# Side-chain changes in a nanobody designed against an FtsK gamma domain protein

The target was an FtsK gamma domain-containing protein from Anaerolineae, possibly just one domain of it.

Target sequence: MNSTTNFEVTQDVRQKVIKFVIQNGFITNRQCRLLLGIGYGQAIALFRKLVESGELIREGKTSSVRYRLPIK

Starting nanobody (VHH) sequence: QVQLVESGGGLVQAGGSLRLSCAASRRLRNVILVAWFRQAPGKEREFVAKIEDSDGSTTYGDSVKGRFTISRDKGKNTVYLQMDSLKPEDTAVYYCAALLKDSYSPSGRVNVYWGQGTQVTVSS

Predicted complex (target, then binder):
């Protein structure tokens, strides 16, 4: 009975992630988990939504994946 | 559509000062923050400074802290970057960016708008 599956991608969550990326240049899955206190799968789902919406772009392959602001 | 225009760049000797401006094409609404970035040849774009709309708080990158000051002119909807004690390593194209809430989006999207950049060159 773990209710961690009820994570919602609110505007506050979006802002936290985007502000982190502004200052750090990028965000990784590990950084996202630490920033938001969420699990690996939840961070993947969040990144998928942010990439699909055009708020972030995904770079790199496998162990070097990171997410940045779209330029222009 | 929002457009940001940077100005104030140019050539200056080391130790000198410049003031950059970032002006919006229209009054910005739902602003979260405005930030300055810079990009030197062959390098990735790096964070310089930001100012939060809600409380006016500022944050600076380590390489510019103590030398650069970000500020806002509420009446003209303009954000400035005062750059003092300039060094050759500050040579870059400087970009402003504005982070806005999309209050009409059901998803709660956050939008980033970039300026076209202004060149700053610091000679020794």
């Amino acid at each position: 009975m773990n209710s961690t599956t009820n994570f919602e991608v609110t505007q506050d969550v979006r802002q936290k992630v985007i502000k982190f990326v502004i200052q750090n240049g990028f965000i990784t899955n590990r950084q996202c988990r630490l920033l938001l206190g969420i699990g690996y799968g939840q961070a993947i789902a969040l990144f998928r939504k942010l990439v699909e919406s055009g708020e972030l772009i995904r770079e790199g392959k496998t162990s070097s994946v990171r997410y940045r602001l779209p330029i222009k | 559509q929002v457009q940001l225009v940077e100005s104030g760049g140019g050539l200056v000797q080391a130790g000198g000062s410049l003031r950059l401006s970032c002006a919006a094409s229209r009054r910005l609404r739902n602003v979260i923050l405005v930030a300055w970035f810079r990009q030197a040849p062959g390098k990735e774009r790096e964070f310089v400074a930001k100012i939060e709309d809600s409380d006016g708080s500022t944050t600076y990158g380590d390489s510019v802290k103590g030398r650069f000051t970000i500020s806002r002119d509420k009446g003209k909807n303009t954000v400035y970057l005062q750059m003092d004690s300039l060094k050759p390593e500050d040579t870059a194209v400087y970009y402003c960016a504005a982070l806005l809430k999309d209050s009409y989006s059901p998803s709660g999207r956050v939008n980033v708008y970039w300026g076209q950049g202004t060149q700053v060159t610091v000679s020794s």

The site on the target comprised helical residues Gln11, Arg14, Gln15, Ile18, Lys19, Ile22, Gln23 and Ser53, strand residue Arg68, and loop residues Glu55 and Leu69 to Lys72. The nanobody met it with its framework and all three complementarity-determining regions (CDRs). Numbering runs sequentially along each chain and follows no antibody scheme.

All structures and all effects on binding were computed, not measured. Each mutant was made from, and compared with, the baseline: the best design up to that point, initially the starting nanobody.

## 1. Ile32Arg and Leu33Ile

In the nanobody's CDR1, Ile32 rested against target Gln15, and Leu33 against target Lys19 and Ile22. Swapping in Ile32Arg and Leu33Ile was predicted to leave a far weaker binder, and both were discarded. The mutant could not be placed reliably on the target. A positive charge near Lys19 or altered branching beside Ile22 might have been responsible, but the pair could not be separated.

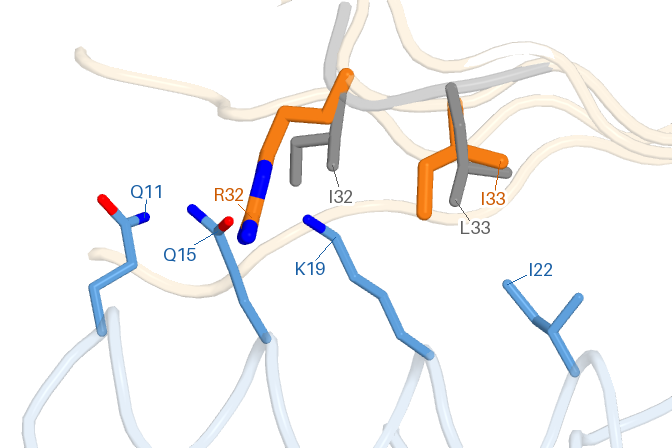
Ile32Arg and Leu33Ile overlaid on the earlier pose near target Gln15, Lys19 and Ile22, with old side chains gray, new ones orange and target residues blue. Throughout, dashed lines are the polar contacts of just the one model drawn; the description keeps to bonds found in a majority of the models.

## 2. Thr59Leu and Gly108Thr

Thr59 in CDR2 only grazed target Gln23, while Gly108 in CDR3 made a backbone hydrogen bond to target Gln11. Predicted affinity following Thr59Leu and Gly108Thr turned out much lower, so the baseline stood. No dependable complex emerged. Threonine may have restricted a backbone that needed glycine's freedom, or leucine may have suited its polar neighbor poorly.

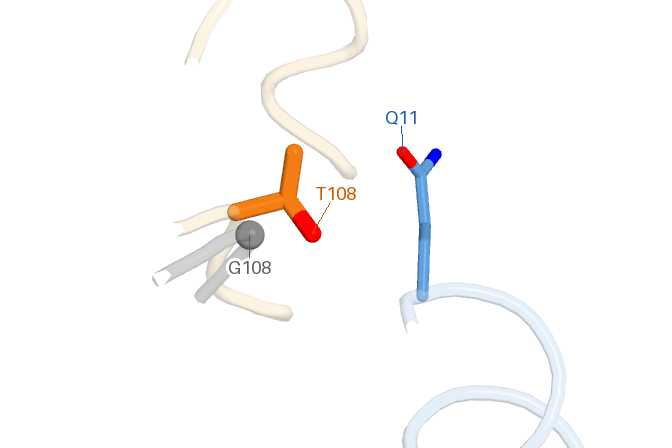
Gly108Thr beside target Gln11.

## 3. Thr59Asp and Ser107His

Thr59, at the fringe of target Gln23, was changed together with CDR3 Ser107, whose backbone hydrogen-bonded to target Arg14. Relative to the baseline, the Thr59Asp and Ser107His mutant was predicted to bind better, and it became the new baseline.

Asp59 formed a hydrogen bond to Gln23, as did the nanobody's Lys50. His107 kept the backbone bond and reached target Glu8 and Thr10, hydrogen-bonding to the former. Nanobody Val110 settled against target Arg14 and Gln15, although Leu33 lost contact with target Ile22 and framework Glu44 lost its salt bridge to target Arg66. A carboxylate is a natural partner for a glutamine amide, but neither change could be credited alone.

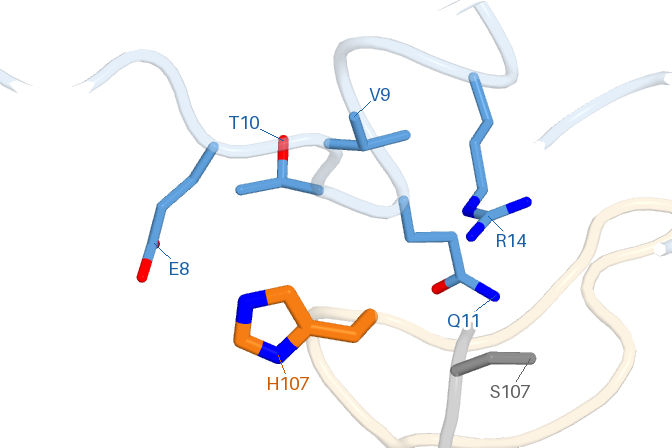
Ser107His with target Glu8, Thr10, Gln11 and Arg14.

## 4. Gly108Tyr

Gly108, bonded through its backbone to target Gln11, next received an aromatic side chain. Gly108Tyr was expected to make the nanobody a weaker binder and was not kept. Tyr108 preserved the bond and added contact with Gln11, but neighboring His107 let go of target Glu8 and Thr10. The extra bulk may have disturbed the loop more than the new contact could repay.

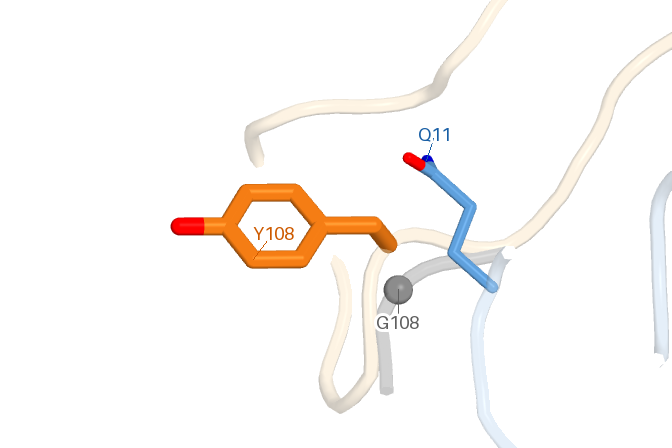
Gly108Tyr beside target Gln11.

## 5. Ile32Glu and His107Glu

Ile32 lay against target Gln15, and His107 engaged target Glu8, Thr10 and Arg14. Computed affinity following Ile32Glu and His107Glu came out lower, and neither was retained.

Glu32 hydrogen-bonded to Gln15, and the nanobody's Lys101 gained a salt bridge to target Asp12. Glu107 stayed with Arg14 but no longer reached Glu8 or Thr10. Repulsion from Glu8 and the loss of a nonpolar side chain at position 32 were both plausible costs.

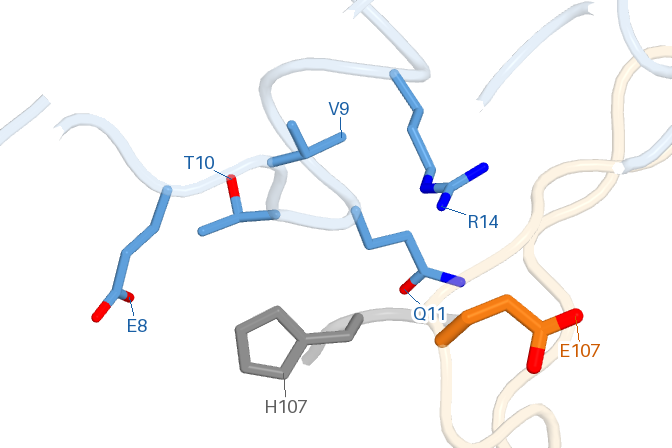
His107Glu with target Glu8, Thr10 and Arg14.

## 6. Leu99Arg

Leu99 in CDR3 covered target Ile18 and Ile22, a hydrophobic patch on the helical surface. Compared with the baseline, Leu99Arg was predicted to bind far worse and was dropped. Modelling gave no trustworthy arrangement of the two proteins. Arginine would presumably have forced a long, charged side chain onto a surface with little to satisfy it.

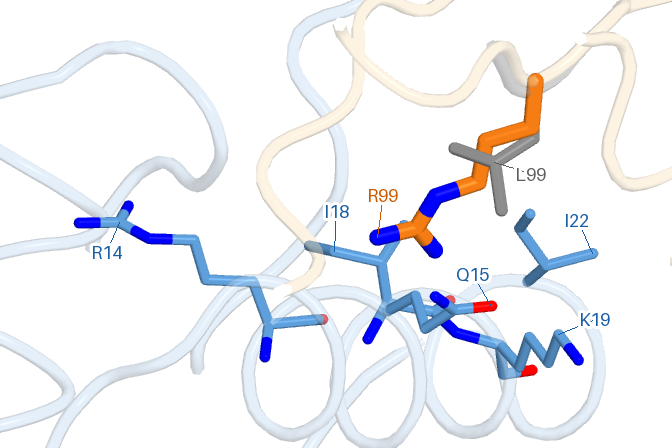
Leu99Arg overlaid on the earlier pose near target Ile18, Lys19 and Ile22.

## 7. Ser105Thr

Ser105 in CDR3 made only glancing contact with target Gln11. Swapping in Ser105Thr left a binder predicted to be about as good, and serine stayed. Threonine was equally peripheral, so its added methyl group apparently had nothing to fill or obstruct.

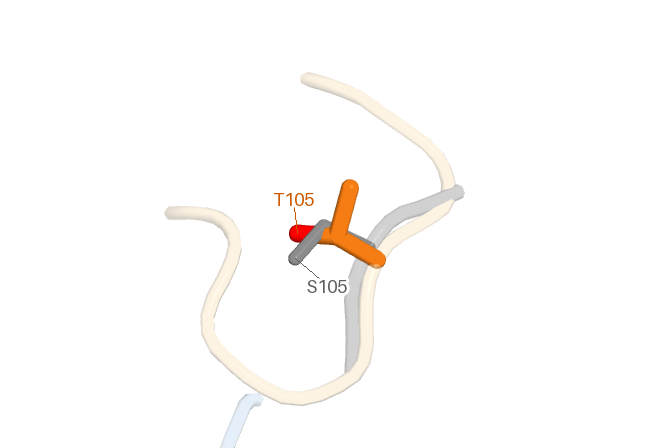
Ser105Thr, with no target residue near enough to be drawn.

## 8. Ile32Asn

Ile32, the nonpolar neighbor of target Gln15, was now changed on its own. Modelled affinity following Ile32Asn turned out much lower, and the change was rejected.

Yet Asn32 hydrogen-bonded to target Gln15 and Lys19, and nanobody Leu33, Leu99 and Leu100 all gained contacts. These contacts did not explain the result. Polar groups must shed water to pair, so new hydrogen bonds need not be a net gain, and isoleucine may also have helped shape CDR1.

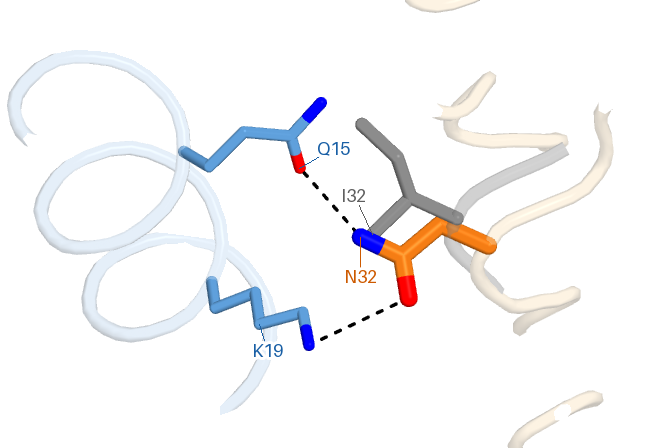
Ile32Asn with target Gln15 and Lys19.

## 9. Leu99Glu

Leu99, lying over target Ile18 and Ile22, was given a negative charge. Against the baseline, Leu99Glu was expected to bind far worse, so leucine remained. The mutant's position on the target was left uncertain. Since both charges fared badly here, the likely problem was burying any charged group against the two isoleucines.

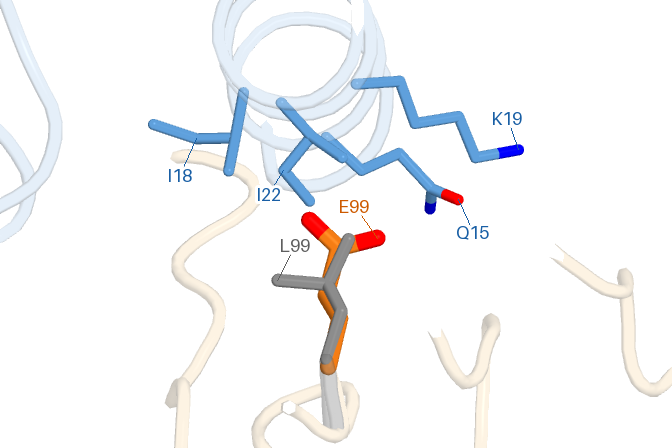
Leu99Glu overlaid on the earlier pose near target Ile18, Lys19 and Ile22.

## 10. Val110Leu

Val110 in CDR3 sat against target Arg14, Gln15 and Ile18, with its backbone hydrogen-bonded to target Glu55. Introducing Val110Leu gave a predicted stronger binder, which became the baseline.

Leu110 kept the same partners. Its longer side chain probably filled the space between Ile18 and the aliphatic stems of Arg14 and Gln15 more completely. The gain came even though His107 lost its contacts with target Glu8 and Thr10, and nanobody Arg109 lost a backbone bond to target Gln11, suggesting that these were dispensable.

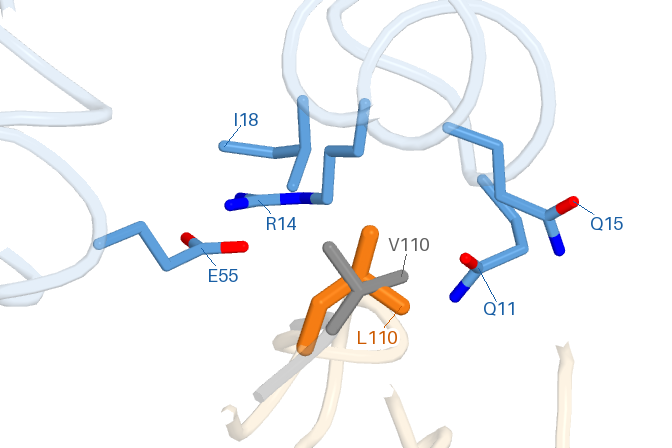
Val110Leu with target Arg14, Gln15, Ile18 and Glu55.

## 11. Ile32Val

Ile32, still against target Gln15, was shortened by one carbon. Predicted affinity following Ile32Val was essentially unchanged, and isoleucine was retained. Val32 maintained the contact, and nanobody Val112 came up against target Leu69. Set beside the asparagine mutant, this suggested that a branched, nonpolar side chain mattered more than its exact length.

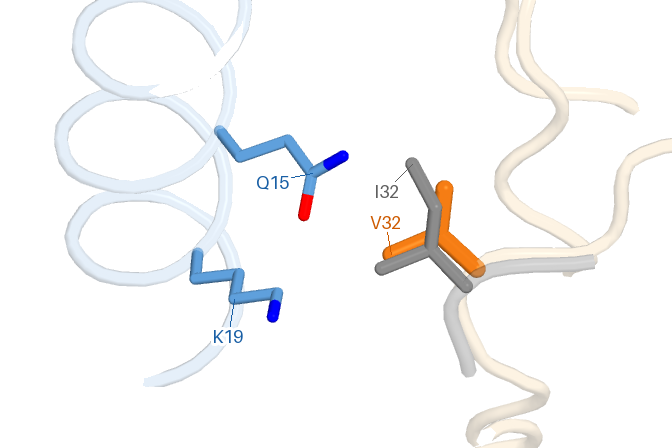
Ile32Val with target Gln15 and Lys19.

## 12. Leu33Glu

Leu33 of CDR1 spanned target Lys19 and Ile22. Relative to the baseline, Leu33Glu was computed to bind far worse and was set aside.

Glu33 touched Lys19 without forming a salt bridge and lost Ile22. The nanobody shifted, parting framework Phe47 from target Ile22 and breaking the salt bridge between framework Glu44 and target Arg68. Despite the nearby positive charge, position 33 seemed to serve mainly as nonpolar cover for the lysine's stem and the isoleucine.

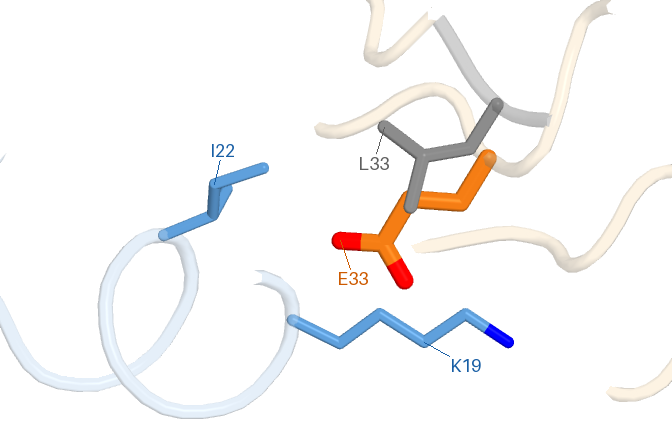
Leu33Glu with target Lys19 and Ile22.

## 13. Leu33Phe and Arg109Pro

Leu33 contacted target Lys19 and Ile22, while Arg109 in CDR3 lay against target Glu55 and hydrogen-bonded to the backbone of target Ser53. Swapping in Leu33Phe and Arg109Pro was predicted to leave a much weaker binder, and neither was kept. No credible binding mode was found. The aromatic ring may have been too large, or proline may have distorted the stretch of CDR3 that bound through its backbone.

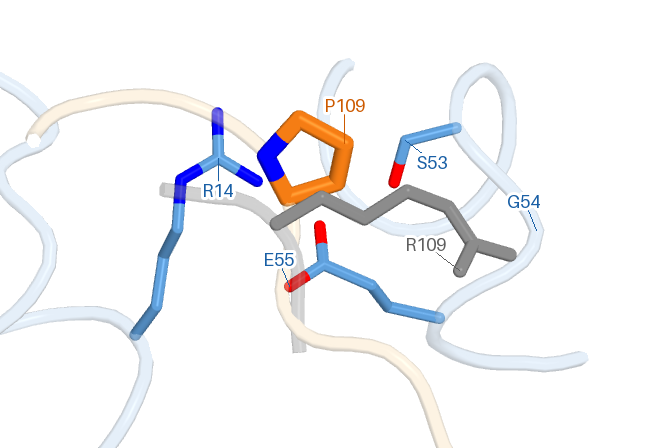
Arg109Pro with target Arg14, Ser53 and Glu55.

## 14. Leu33Gln

Leu33, over target Lys19 and Ile22, was replaced by a polar but uncharged residue. Expected affinity following Leu33Gln turned out far lower, leaving the baseline in place.

Gln33 scarcely reached either partner, and framework Phe47 again lost Ile22, although Gly108 gained a backbone bond to target Arg14. Charge alone was therefore unlikely to explain the glutamate result. Both substitutions appeared to loosen the hydrophobic cluster around Ile22.

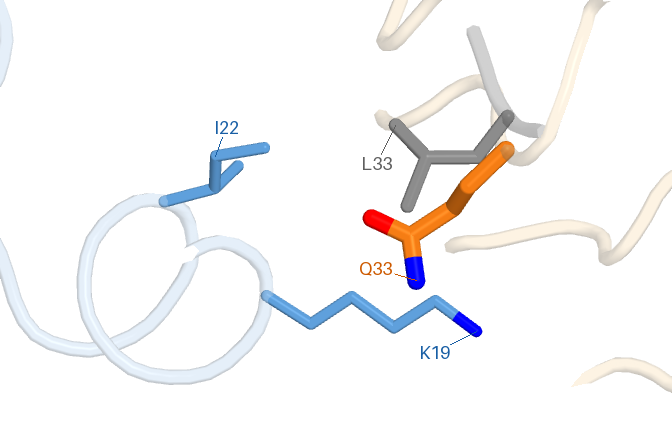
Leu33Gln with target Lys19 and Ile22.

## 15. Arg109Lys and Val112Ile

In CDR3, Arg109 contacted target Glu55 and bonded to the backbone of target Ser53, whereas Val112 just brushed target Leu69. Compared with the baseline, Arg109Lys with Val112Ile was predicted to bind better, and both were carried forward.

Lys109 gave up the hydrogen bond but lay against Ser53 and Glu55. Ile112 reached target Leu69 and Pro70, and framework Trp114 also gained contact with Leu69. Elsewhere, Lys50 lost its hydrogen bond to target Gln23, and Leu99 its contact with target Ile22. Fuller hydrophobic packing against the Leu69 loop was a plausible source of the gain, though neither change was tested alone.

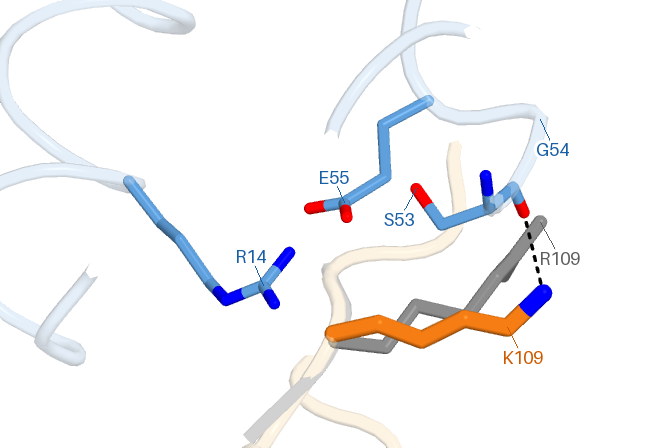
Arg109Lys with target Arg14, Ser53 and Glu55.

## 16. Lys101Arg and Leu110Val

Lys101 in CDR3 rested on target Gln11, and Leu110 met target Arg14, Gln15, Ile18 and Glu55. Introducing Lys101Arg and Leu110Val gave a much weaker binder by prediction, and both were discarded.

Arg101 hydrogen-bonded to Gln11, but Gly108 lost its backbone bond to that residue. Val110 kept Ile18 and Glu55 while withdrawing from Arg14 and Gln15. Mutant 10 had already favored leucine over valine, so the reversal probably contributed, and arginine may have added a cost by displacing Gly108's bond.

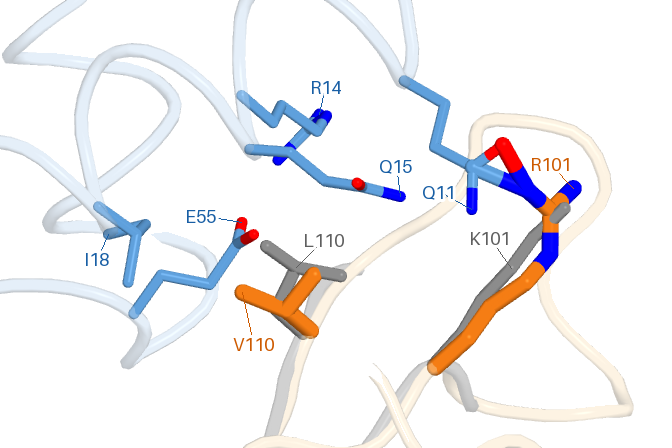
Lys101Arg and Leu110Val with target Gln11, Arg14, Gln15, Ile18 and Glu55.

## 17. Ile32Gly

Ile32, in contact with target Gln15, had its side chain removed altogether. Computed affinity following Ile32Gly came out far lower, so the baseline held. The complex could not be modelled with confidence. Glycine offered no packing surface and may have made CDR1 too flexible to position neighboring Leu33.

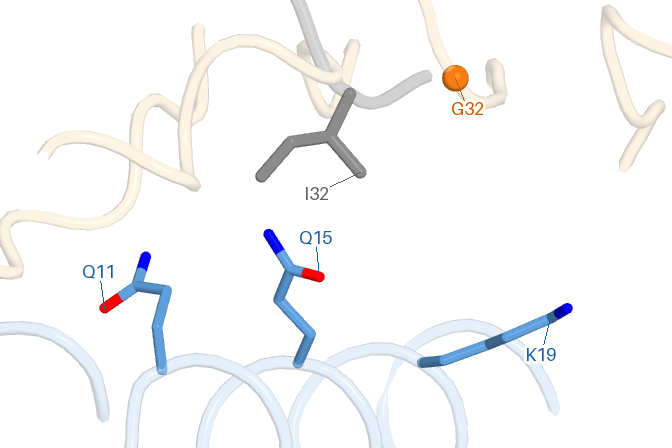
Ile32Gly with target Gln11, Gln15 and Lys19.

## 18. Lys50Tyr

Lys50 in CDR2 lay alongside target Gln23. Relative to the baseline, Lys50Tyr was expected to bind about equally well and was not adopted. Tyr50 kept the contact and added a hydrogen bond to Gln23. The position evidently tolerated a ring and the loss of its charge, while the new bond perhaps only replaced one with water.

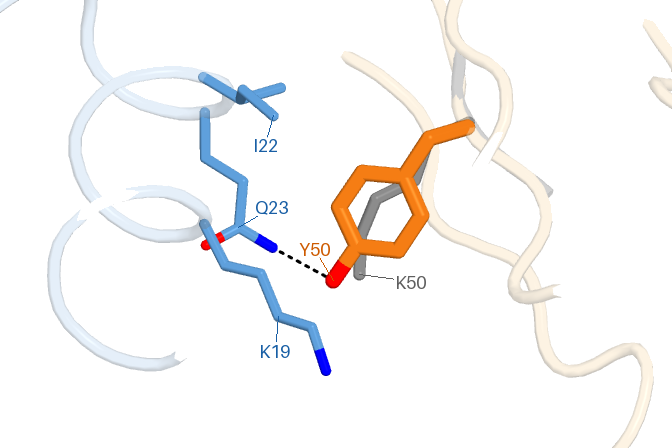
Lys50Tyr with target Lys19, Ile22 and Gln23.

## 19. Lys50Arg and Leu99Tyr

Lys50 adjoined target Gln23, and Leu99 now rested on target Ile18. Swapping in Lys50Arg and Leu99Tyr was predicted to leave a far weaker binder, and the pair was rejected. No reliable placement was obtained. Earlier mutants made position 99 the likelier cause, perhaps through tyrosine's bulk and hydroxyl group, but a contribution from Arg50 could not be excluded.

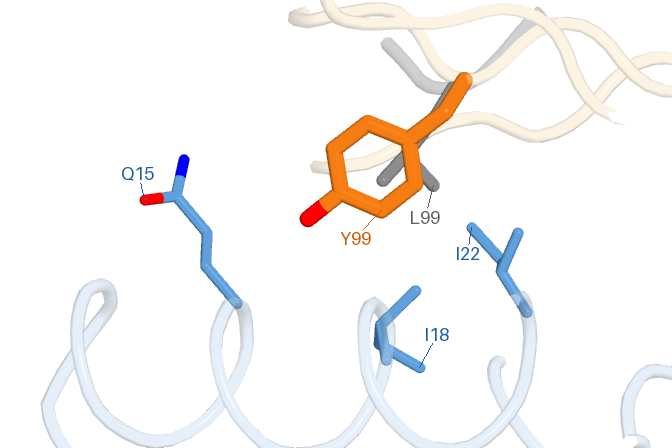
Leu99Tyr with target Gln15, Ile18 and Ile22.

## The final design

The best design overall was mutant 15, which carried Thr59Asp, Ser107His, Arg109Lys, Val110Leu and Val112Ile. It was predicted to bind far better than the starting nanobody, and its interface was modelled with confidence.

Final sequence: QVQLVESGGGLVQAGGSLRLSCAASRRLRNVILVAWFRQAPGKEREFVAKIEDSDGSTDYGDSVKGRFTISRDKGKNTVYLQMDSLKPEDTAVYYCAALLKDSYSPHGKLNIYWGQGTQVTVSS

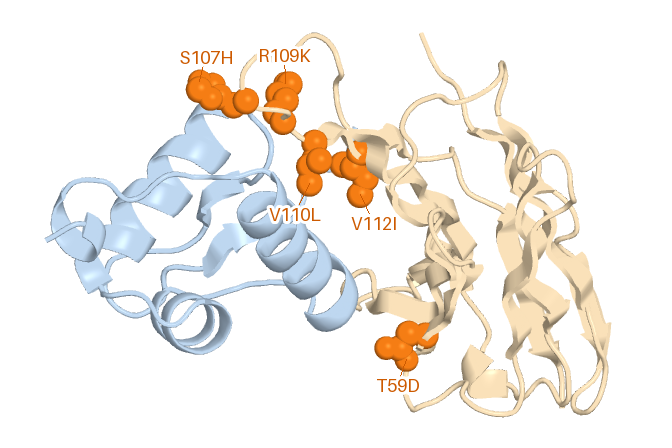
The whole final complex, with the target pale blue, the nanobody pale orange and side chains that differ from the start shown as orange spheres.

## What the target wants from a binder

The predictions favored close-fitting nonpolar cover for the target's helical patch around Ile18 and Ile22, supplied by nanobody Leu33, Leu99 and Leu110 with framework Phe37 and Phe47. Leucine outperformed valine at position 110, while position 32 accepted either isoleucine or valine against target Gln15. A second hydrophobic area, target Leu69 to Ile71, was served by nanobody Ile112 and Trp114, with Arg45 alongside.

Polar contacts surrounded these patches. The favored design used the backbone of nanobody residues 107, 108 and 110 to bond with target Arg14, Gln11 and Glu55, respectively, with glycine preferred at 108. Nanobody Glu44 and Glu52 paired with target Arg68 and Lys19, and Asp59 with target Gln23. Asp59, His107, Lys109 and Ile112 were supported only as members of paired changes. Positions 50 and 105 each tolerated a substitution without predicted benefit.

The predictions argued against charge at position 99, polar residues at 33, asparagine or glycine at 32, and bulk at 108. Aromatic rings at 33 or 99 and proline at 109 were also suspect, though tested only in pairs. An extra hydrogen bond was a poor guide to predicted affinity, especially when it came at the expense of a well-fitted nonpolar side chain.